The target is a histidine triad (HIT) family protein from Myceligenerans.

Target sequence: MVRTTETSTANSGEMSADCLFCKIVAGEVPVEMVAESGSAVAFKDIDPKAPVHVLVVPREHHADVSALAGTSPETLADVIALADQVASDLADGQYRLICNVGPKAGQTIFHAHAHVLAGTQLTGF

Starting minibinder: QDEDDDLRIELIFRGGGDIGLLIKYTDEDSIEVIRYRNRSDNGRFIARVMAEALERWRERLRRRRQ

The two are predicted to dock like this:
Amino acid sequence: MVRTTETSTANSGEMSADCLFCKIVAGEVPVEMVAESGSAVAFKDIDPKAPVHVLVVPREHHADVSALAGTSPETLADVIALADQVASDLADGQYRLICNVGPKAGQTIFHAHAHVLAGTQLTGF
Amino acid sequence: QDEDDDLRIELIFRGGGDIGLLIKYTDEDSIEVIRYRNRSDNGRFIARVMAEALERWRERLRRRRQ
Repeated sequence: MVRTTETSTANSGEMSADCLFCKIVAGEVPVEMVAESGSAVAFKDIDPKAPVHVLVVPREHHADVSALAGTSPETLADVIALADQVASDLADGQYRLICNVGPKAGQTIFHAHAHVLAGTQLTGF
Repeated sequence: QDEDDDLRIELIFRGGGDIGLLIKYTDEDSIEVIRYRNRSDNGRFIARVMAEALERWRERLRRRRQ
């Protein structure tokens, strides 16, 4: 008998064919690539909220940074290191890094990612 | 209203200065601000701080559901 009782959505460590960011990582959806590392990629947001607005995304699918932190802290460190590199390369080292967990916090793509916002005076929270 | 477990993490880097980690829950009853100095190993340090904050957040959620 096949064990088919696995039912929940893939929350960590699994590539998802329906995920836009997985498709971007796989090269199936074109984006303006900025940088990449061993376990993360960085690309420009299509609807930028600042002169610098870059998304930094782990190559592996995790639903959010909470799941990422619980599963692969080294990958999280790589995501943050890549974000810092992008800000150093594209801005003057003054930036905001935002990770949203959940739809009320503003998450709309459920693949962990960090926003790098810079290049202007950023407004309050 | 109370069923949503949403969290926003913001890190604010300032040249030559502090790093601020803001943890904001969707109900805005709890805001945690952690200040750190900019470091040469920011990625690993910040990832460790975030992982610890997220673990405290997950523990809080478990208690709220009790």

All structures and outcomes here are computed rather than measured, so every statement about binding is a prediction from a modelled interface.

The first round makes I12Q in the binder's first strand, and it is predicted to be damaging. I12 rests against the target's F125, whereas the glutamine variant cannot be placed reliably on the target. A polar amide is probably a poorer partner for that aromatic ring than a branched hydrocarbon.

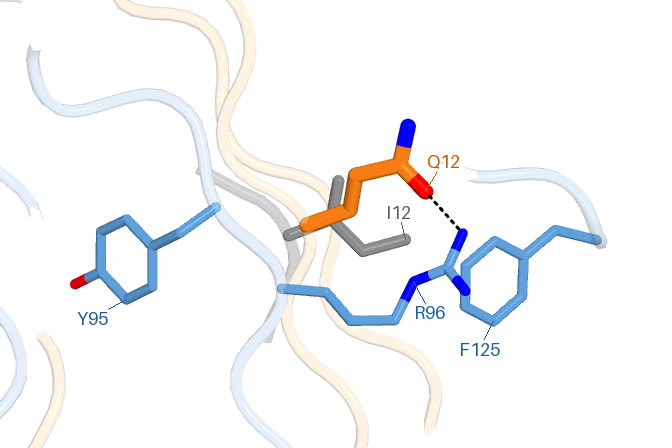
I12Q near target Y95, R96 and F125, with the old side chain gray, the new one orange and target residues blue. Dashes in these pictures mark polar contacts in a single prediction; the discussion ignores those that don't recur across predictions.

Next, I46K/M50T in the binder's helix is predicted to be severely damaging. Both original residues touch target I80, and M50 also reaches L76. The variant has no dependable binding pose. Bringing a charge and a short polar group to this greasy patch plausibly spoils it, though their effects cannot be separated.

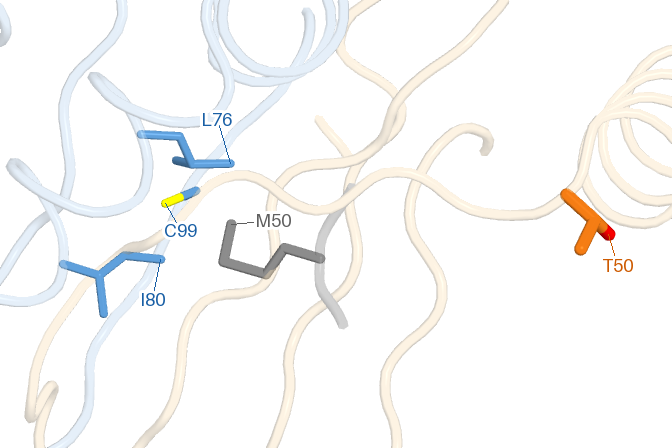
M50T near target L76, I80 and C99, with the variant laid onto the earlier design's pose.

T26E/A47F is also predicted to be damaging. The binder's loop residue T26 lies against target K104, and A47 in the helix sits against target L76 and A77. Glutamate might seem a natural partner for lysine, but the variant's position is too uncertain to show any such pairing. Phenylalanine may be too large for alanine's space.

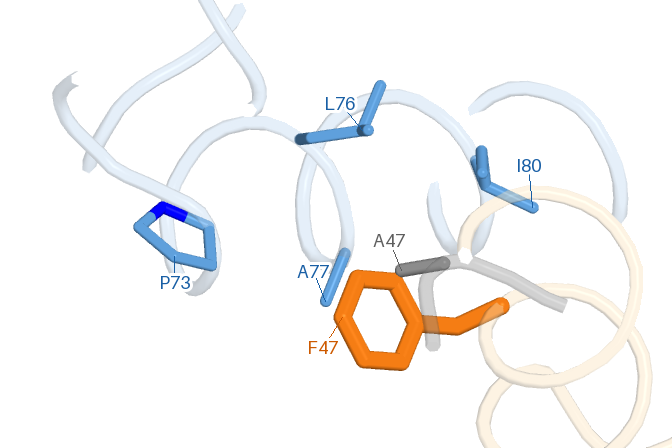
A47F near target P73, L76, A77 and I80.

On its own, G43L is predicted to be damaging. This glycine in the binder's helix only grazes target A77, I80 and A81. Leucine could in principle add hydrophobic contact, yet no reliable complex emerges, suggesting that its long, branched side chain does not fit here.

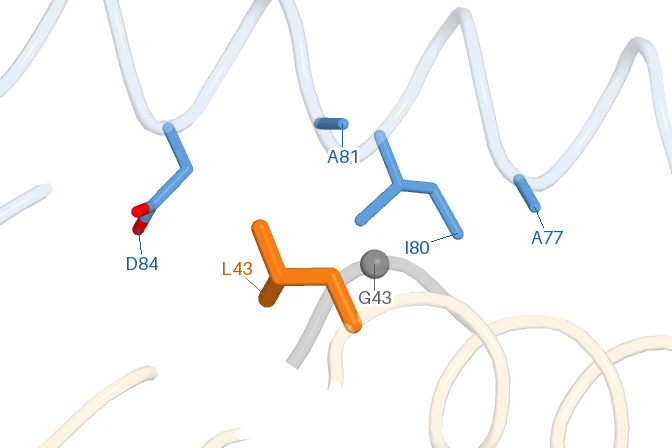
G43L near target A77, I80, A81 and D84.

D6G/R8Q is predicted to be strongly advantageous and becomes the best design so far. In a binder loop, D6 contacted target G102 and K104 and hydrogen-bonded to the K104 backbone; glycine merely brushes V101 and A105. In the first strand, Q8 keeps arginine's contact with target I98 and adds a hydrogen bond to N100. Binder R35 also gains contact with target F125. The new amide pairing and a more flexible loop may both help, but neither substitution is tested alone.

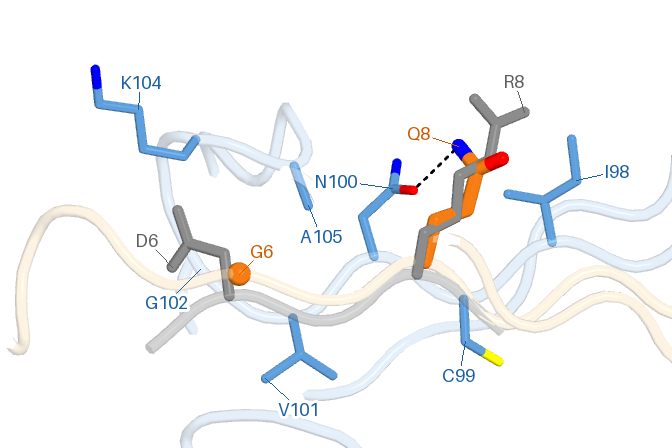
D6G/R8Q near target I98, N100, V101, G102, K104 and A105.

Added to that design, M50I is predicted to be advantageous and is carried forward. Methionine touched target L76 and I80, while isoleucine keeps only I80, and elsewhere binder D18 comes against target F125. The contacts do not clearly explain the gain. Isoleucine may offer a more rigid hydrophobic surface, which would fit the poor showing of the variant with polar threonine here.

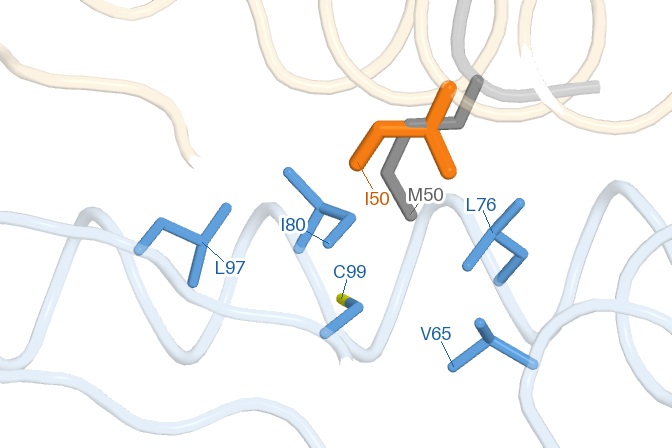
M50I near target V65, L76, I80, L97 and C99.

For G6R/R14P, the substitutions are predicted to be severely damaging. Binder G6 makes little contact, but in the best design so far R14, in the first strand, lies along target L122 and F125 and hydrogen-bonds to their backbones. The variant finds no convincing pose. Proline cannot donate those bonds and tends to disrupt strands, although arginine at position 6 may contribute too.

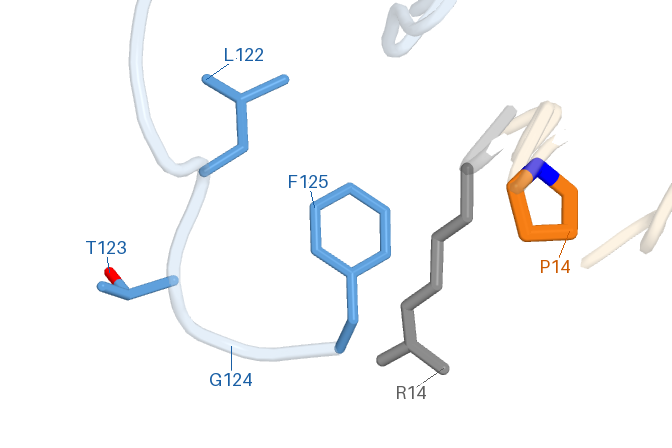
R14P near target L122, T123, G124 and F125.

The pair E10V/L22W is predicted to be damaging. In the first strand, valine keeps E10's contact with target I98 and reaches F125, but gives up a salt bridge to R96. In the second strand, tryptophan settles against target F125, which L22 only skimmed. Binder I12 and R14 both lose hold of target L122. The added hydrophobic contact apparently fails to repay these losses.

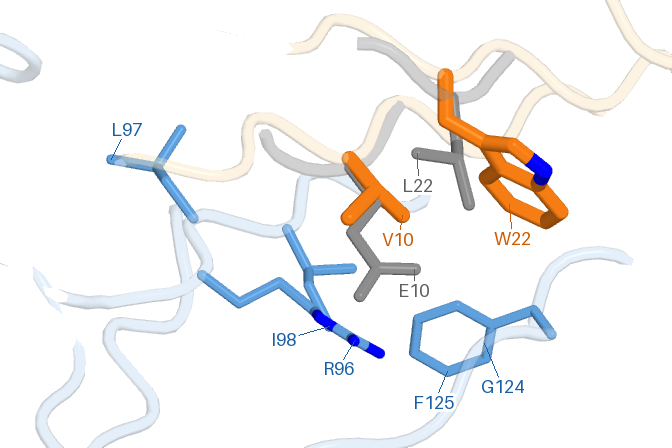
E10V/L22W near target R96, I98, G124 and F125.

In the following round, E10F/A47V is predicted to be severely damaging, and the binder can no longer be positioned with confidence. Phenylalanine removes the charge that paired with target R96, while valine enlarges a helix residue lying against target A77 and I80. Both echo earlier setbacks, hinting that position 10 favors an acid and position 47 a small side chain, but neither is isolated.

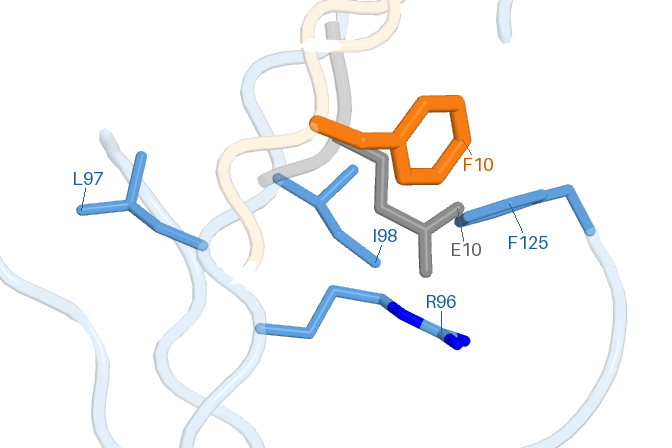
E10F near target R96, L97, I98 and F125.

L7F/I12Q, both in the first strand, is predicted to be severely damaging. F7 preserves leucine's backbone hydrogen bond with target V101 and adds side-chain contact there. Q12 still touches target R96 and F125 and bonds to the T123 backbone, but loses isoleucine's contact with L122. Binder R14 also loses L122 and its bond to the F125 backbone. Even a new salt bridge from binder R44 to target E74 does not compensate. Since I12Q was unfavorable alone, it is the likelier cause.

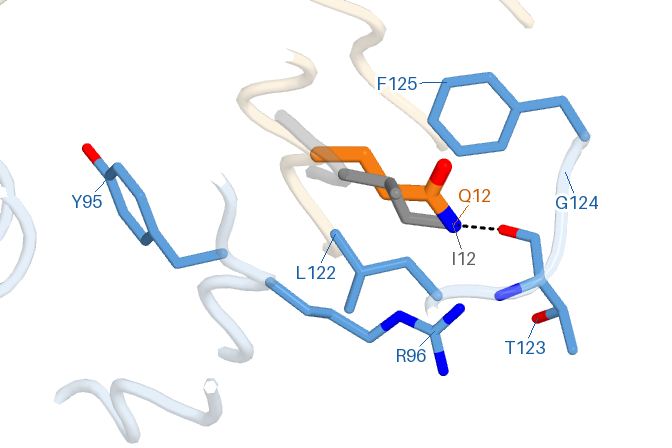
I12Q near target R96, L122, T123 and F125.

The single substitution R14T is predicted to be severely damaging. Arginine's packing and hydrogen bonds with target L122 and F125 give way to a faint touch on Q94, and binder D18 loses F125 as well. Threonine suits a strand, so the likely problem is reach: arginine's long side chain can lie along the target's terminal loop while bonding to its backbone.

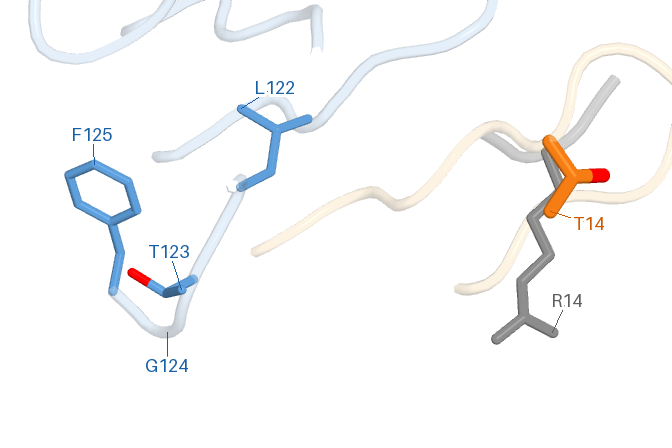
R14T near target L122, T123, G124 and F125.

D4S/L7E is predicted to be severely damaging too, leaving no trustworthy pose. The binder's loop residue D4 has only a marginal contact with target K104 at this stage, whereas L7 pairs through its backbone with V101. Glutamate could make the same backbone bond, but its charge may be unwelcome beside that valine. A contribution from serine cannot be excluded.

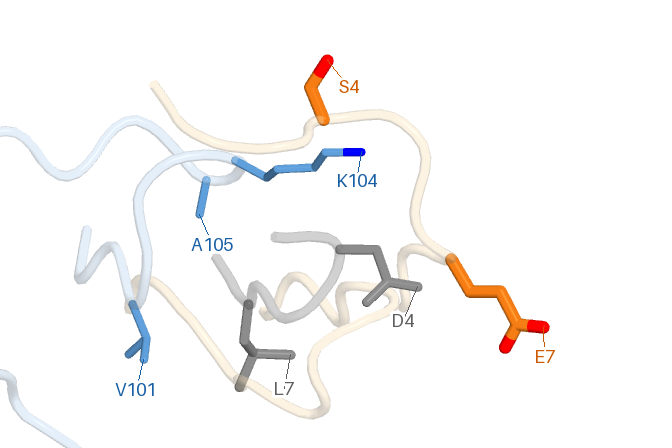
D4S/L7E near target V101, K104 and A105, with the variant laid onto the earlier design's pose.

With F13E/D41E, the change is predicted to be severely damaging, and the binding arrangement becomes uncertain. F13, in the first strand, both pairs with the backbone of target Y95 and leans against that residue. D41, in a binder loop, only approaches target D84. Trading an aromatic ring for a charge is the more drastic change, although a longer acid could also increase repulsion from D84.

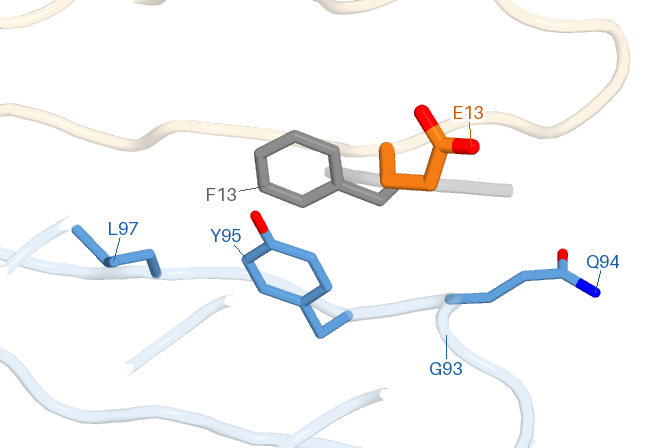
F13E near target G93, Q94, Y95 and L97.

G20I/T26W is predicted to be tolerated, with no clear gain, so it is not kept. G20 in the second strand just skims target F125, and isoleucine makes no lasting contact. Tryptophan meets target K104 and A105 as threonine did. Elsewhere, binder L22, I50 and R58 gain contacts with target F125, L76 and S66 respectively, while binder I12 and R14 lose L122. These shifts may cancel, and position 26 appears to have room for bulk.

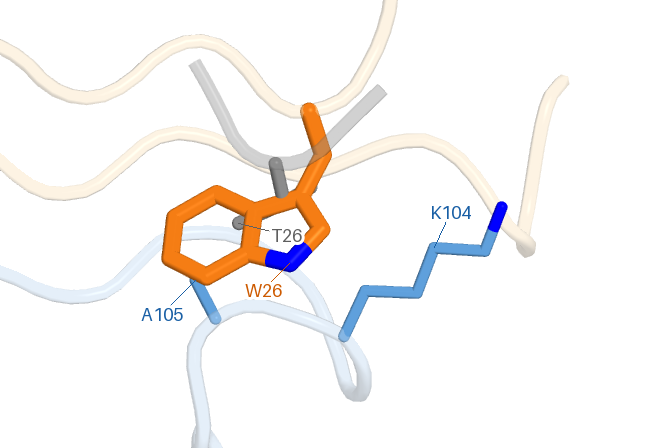
T26W near target K104 and A105.

L22F alone is likewise predicted to be tolerated, and the best design so far stands. Phenylalanine makes fuller contact with target F125 than leucine did, and binder R58 gains a hydrogen bond to the target's S66 backbone. An additional aromatic contact here seems to be worth little.

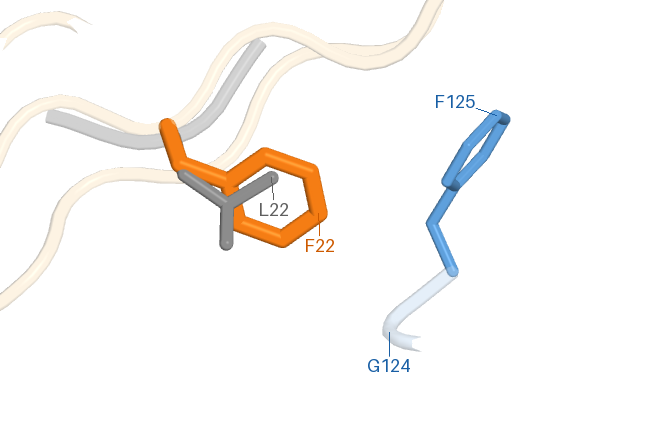
L22F near target G124 and F125.

Though chemically conservative, I12V/D18N is predicted to be severely damaging. Valine retains target F125 but loses R96 and L122, and asparagine in the second strand loses D18's contact with F125. Binder R14 again gives up L122 and its bond to the F125 backbone. Gains elsewhere, including a salt bridge from binder D4 to target K104, do not make up for this. Isoleucine's extra carbon may help seat the target's loop, though D18N could share the blame.

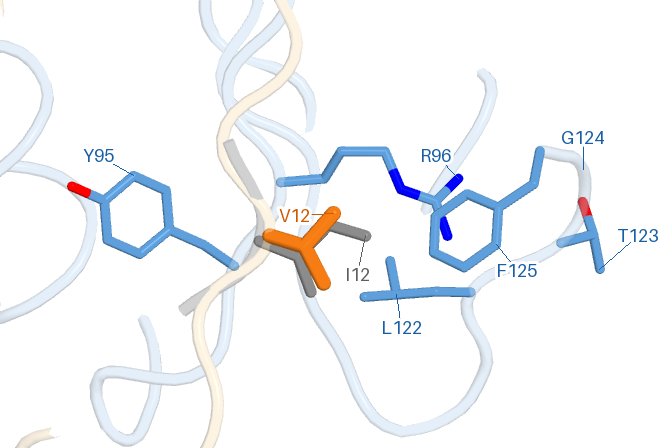
I12V near target R96, L122 and F125.

L22Y/I46M is predicted to be severely damaging. Tyrosine rests on target F125, and methionine keeps I46's contact with target I80 while extending to D84. Meanwhile, binder R14 lets go of L122 and of the F125 backbone. Because phenylalanine was tolerated at position 22, the ring itself is an unlikely cause; the tyrosine hydroxyl or the methionine could be responsible.

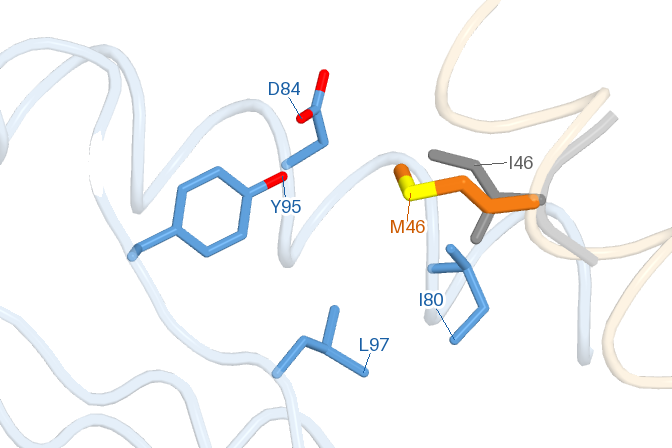
I46M near target I80, D84, Y95 and L97.

In the binder's helix, L54M is predicted to be severely damaging. Methionine keeps leucine's contacts with target V65 and S66 and adds V101, while binder I50 gains target L76 and binder R58 bonds to the S66 backbone. The contacts do not explain this outcome, and a longer set of them need not mean a better fit.

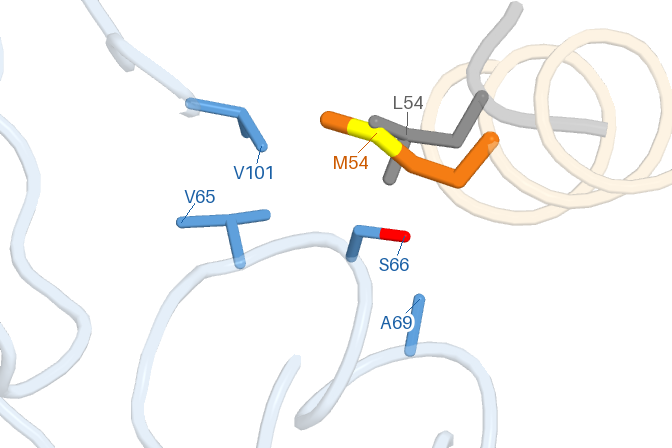
L54M near target V65, S66, A69 and V101.

T26V/G43P is predicted to be advantageous and becomes the best design so far. Valine keeps threonine's contacts with target K104 and A105, replacing a hydroxyl with a methyl group. Proline presses against target I80 and A81, where glycine only grazed I80. Its compact ring may fill a space that leucine could not, and may steady the beginning of the helix, but the two substitutions share the credit.

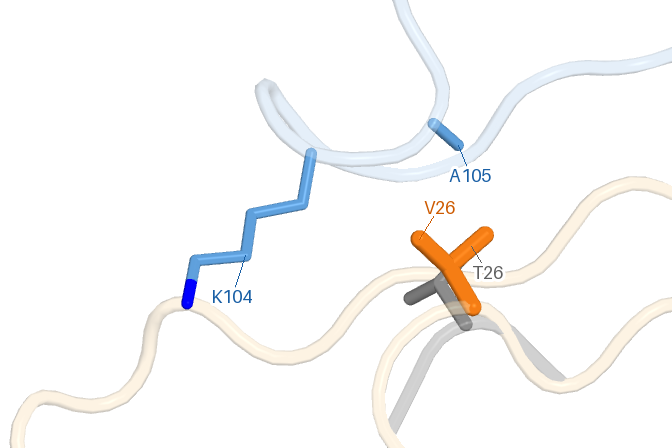
T26V near target K104 and A105.

The best design overall carries D6G/R8Q/T26V/G43P/M50I. It has a confidently modelled interface and is predicted to bind far better than the starting design.

Final sequence: QDEDDGLQIELIFRGGGDIGLLIKYVDEDSIEVIRYRNRSDNPRFIARVIAEALERWRERLRRRRQ

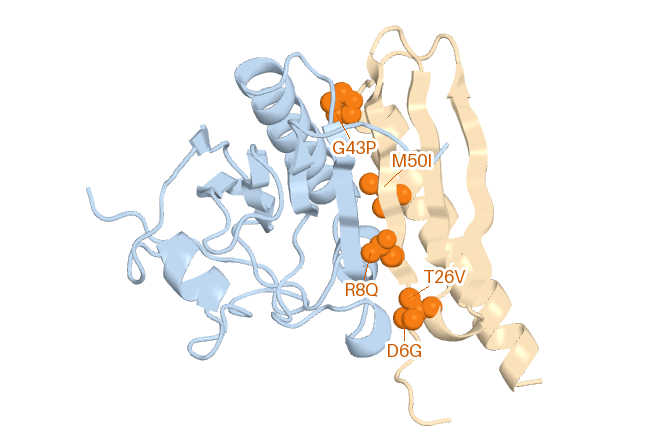
The whole final complex, with the target pale blue, the binder pale orange and side chains that differ from the start as orange spheres.

The predictions favor a binder that extends the target's sheet, with binder L7, I9, L11 and F13 pairing through their backbones with target V101, C99, L97 and Y95. Along this strand, they favor hydrophobic side chains at 7 and 13, glutamine at 8 for target N100, and an acid at 10 for target R96. The clearest single-substitution evidence supports I12 and R14, which hold target L122 and F125. Every variant seen to lose R14's bond to the F125 backbone fares much worse.

On the binder's helix, the predictions favor compact nonpolar residues facing the target's L76, A77, I80 and A81: P43, I46, A47 and I50. Leucine is preferred to methionine at 54, beside target S66, while binder W57 and R58 add contacts with target V101 and S66. In the loops, the favored design has glycine at 6 and valine at 26. The changes to avoid are charged or polar groups against the hydrophobic patch, long side chains at 43, and shortening 12 or 14. Enlarging 47 is probably unfavorable as well, and aromatic bulk at 22 brings no predicted benefit.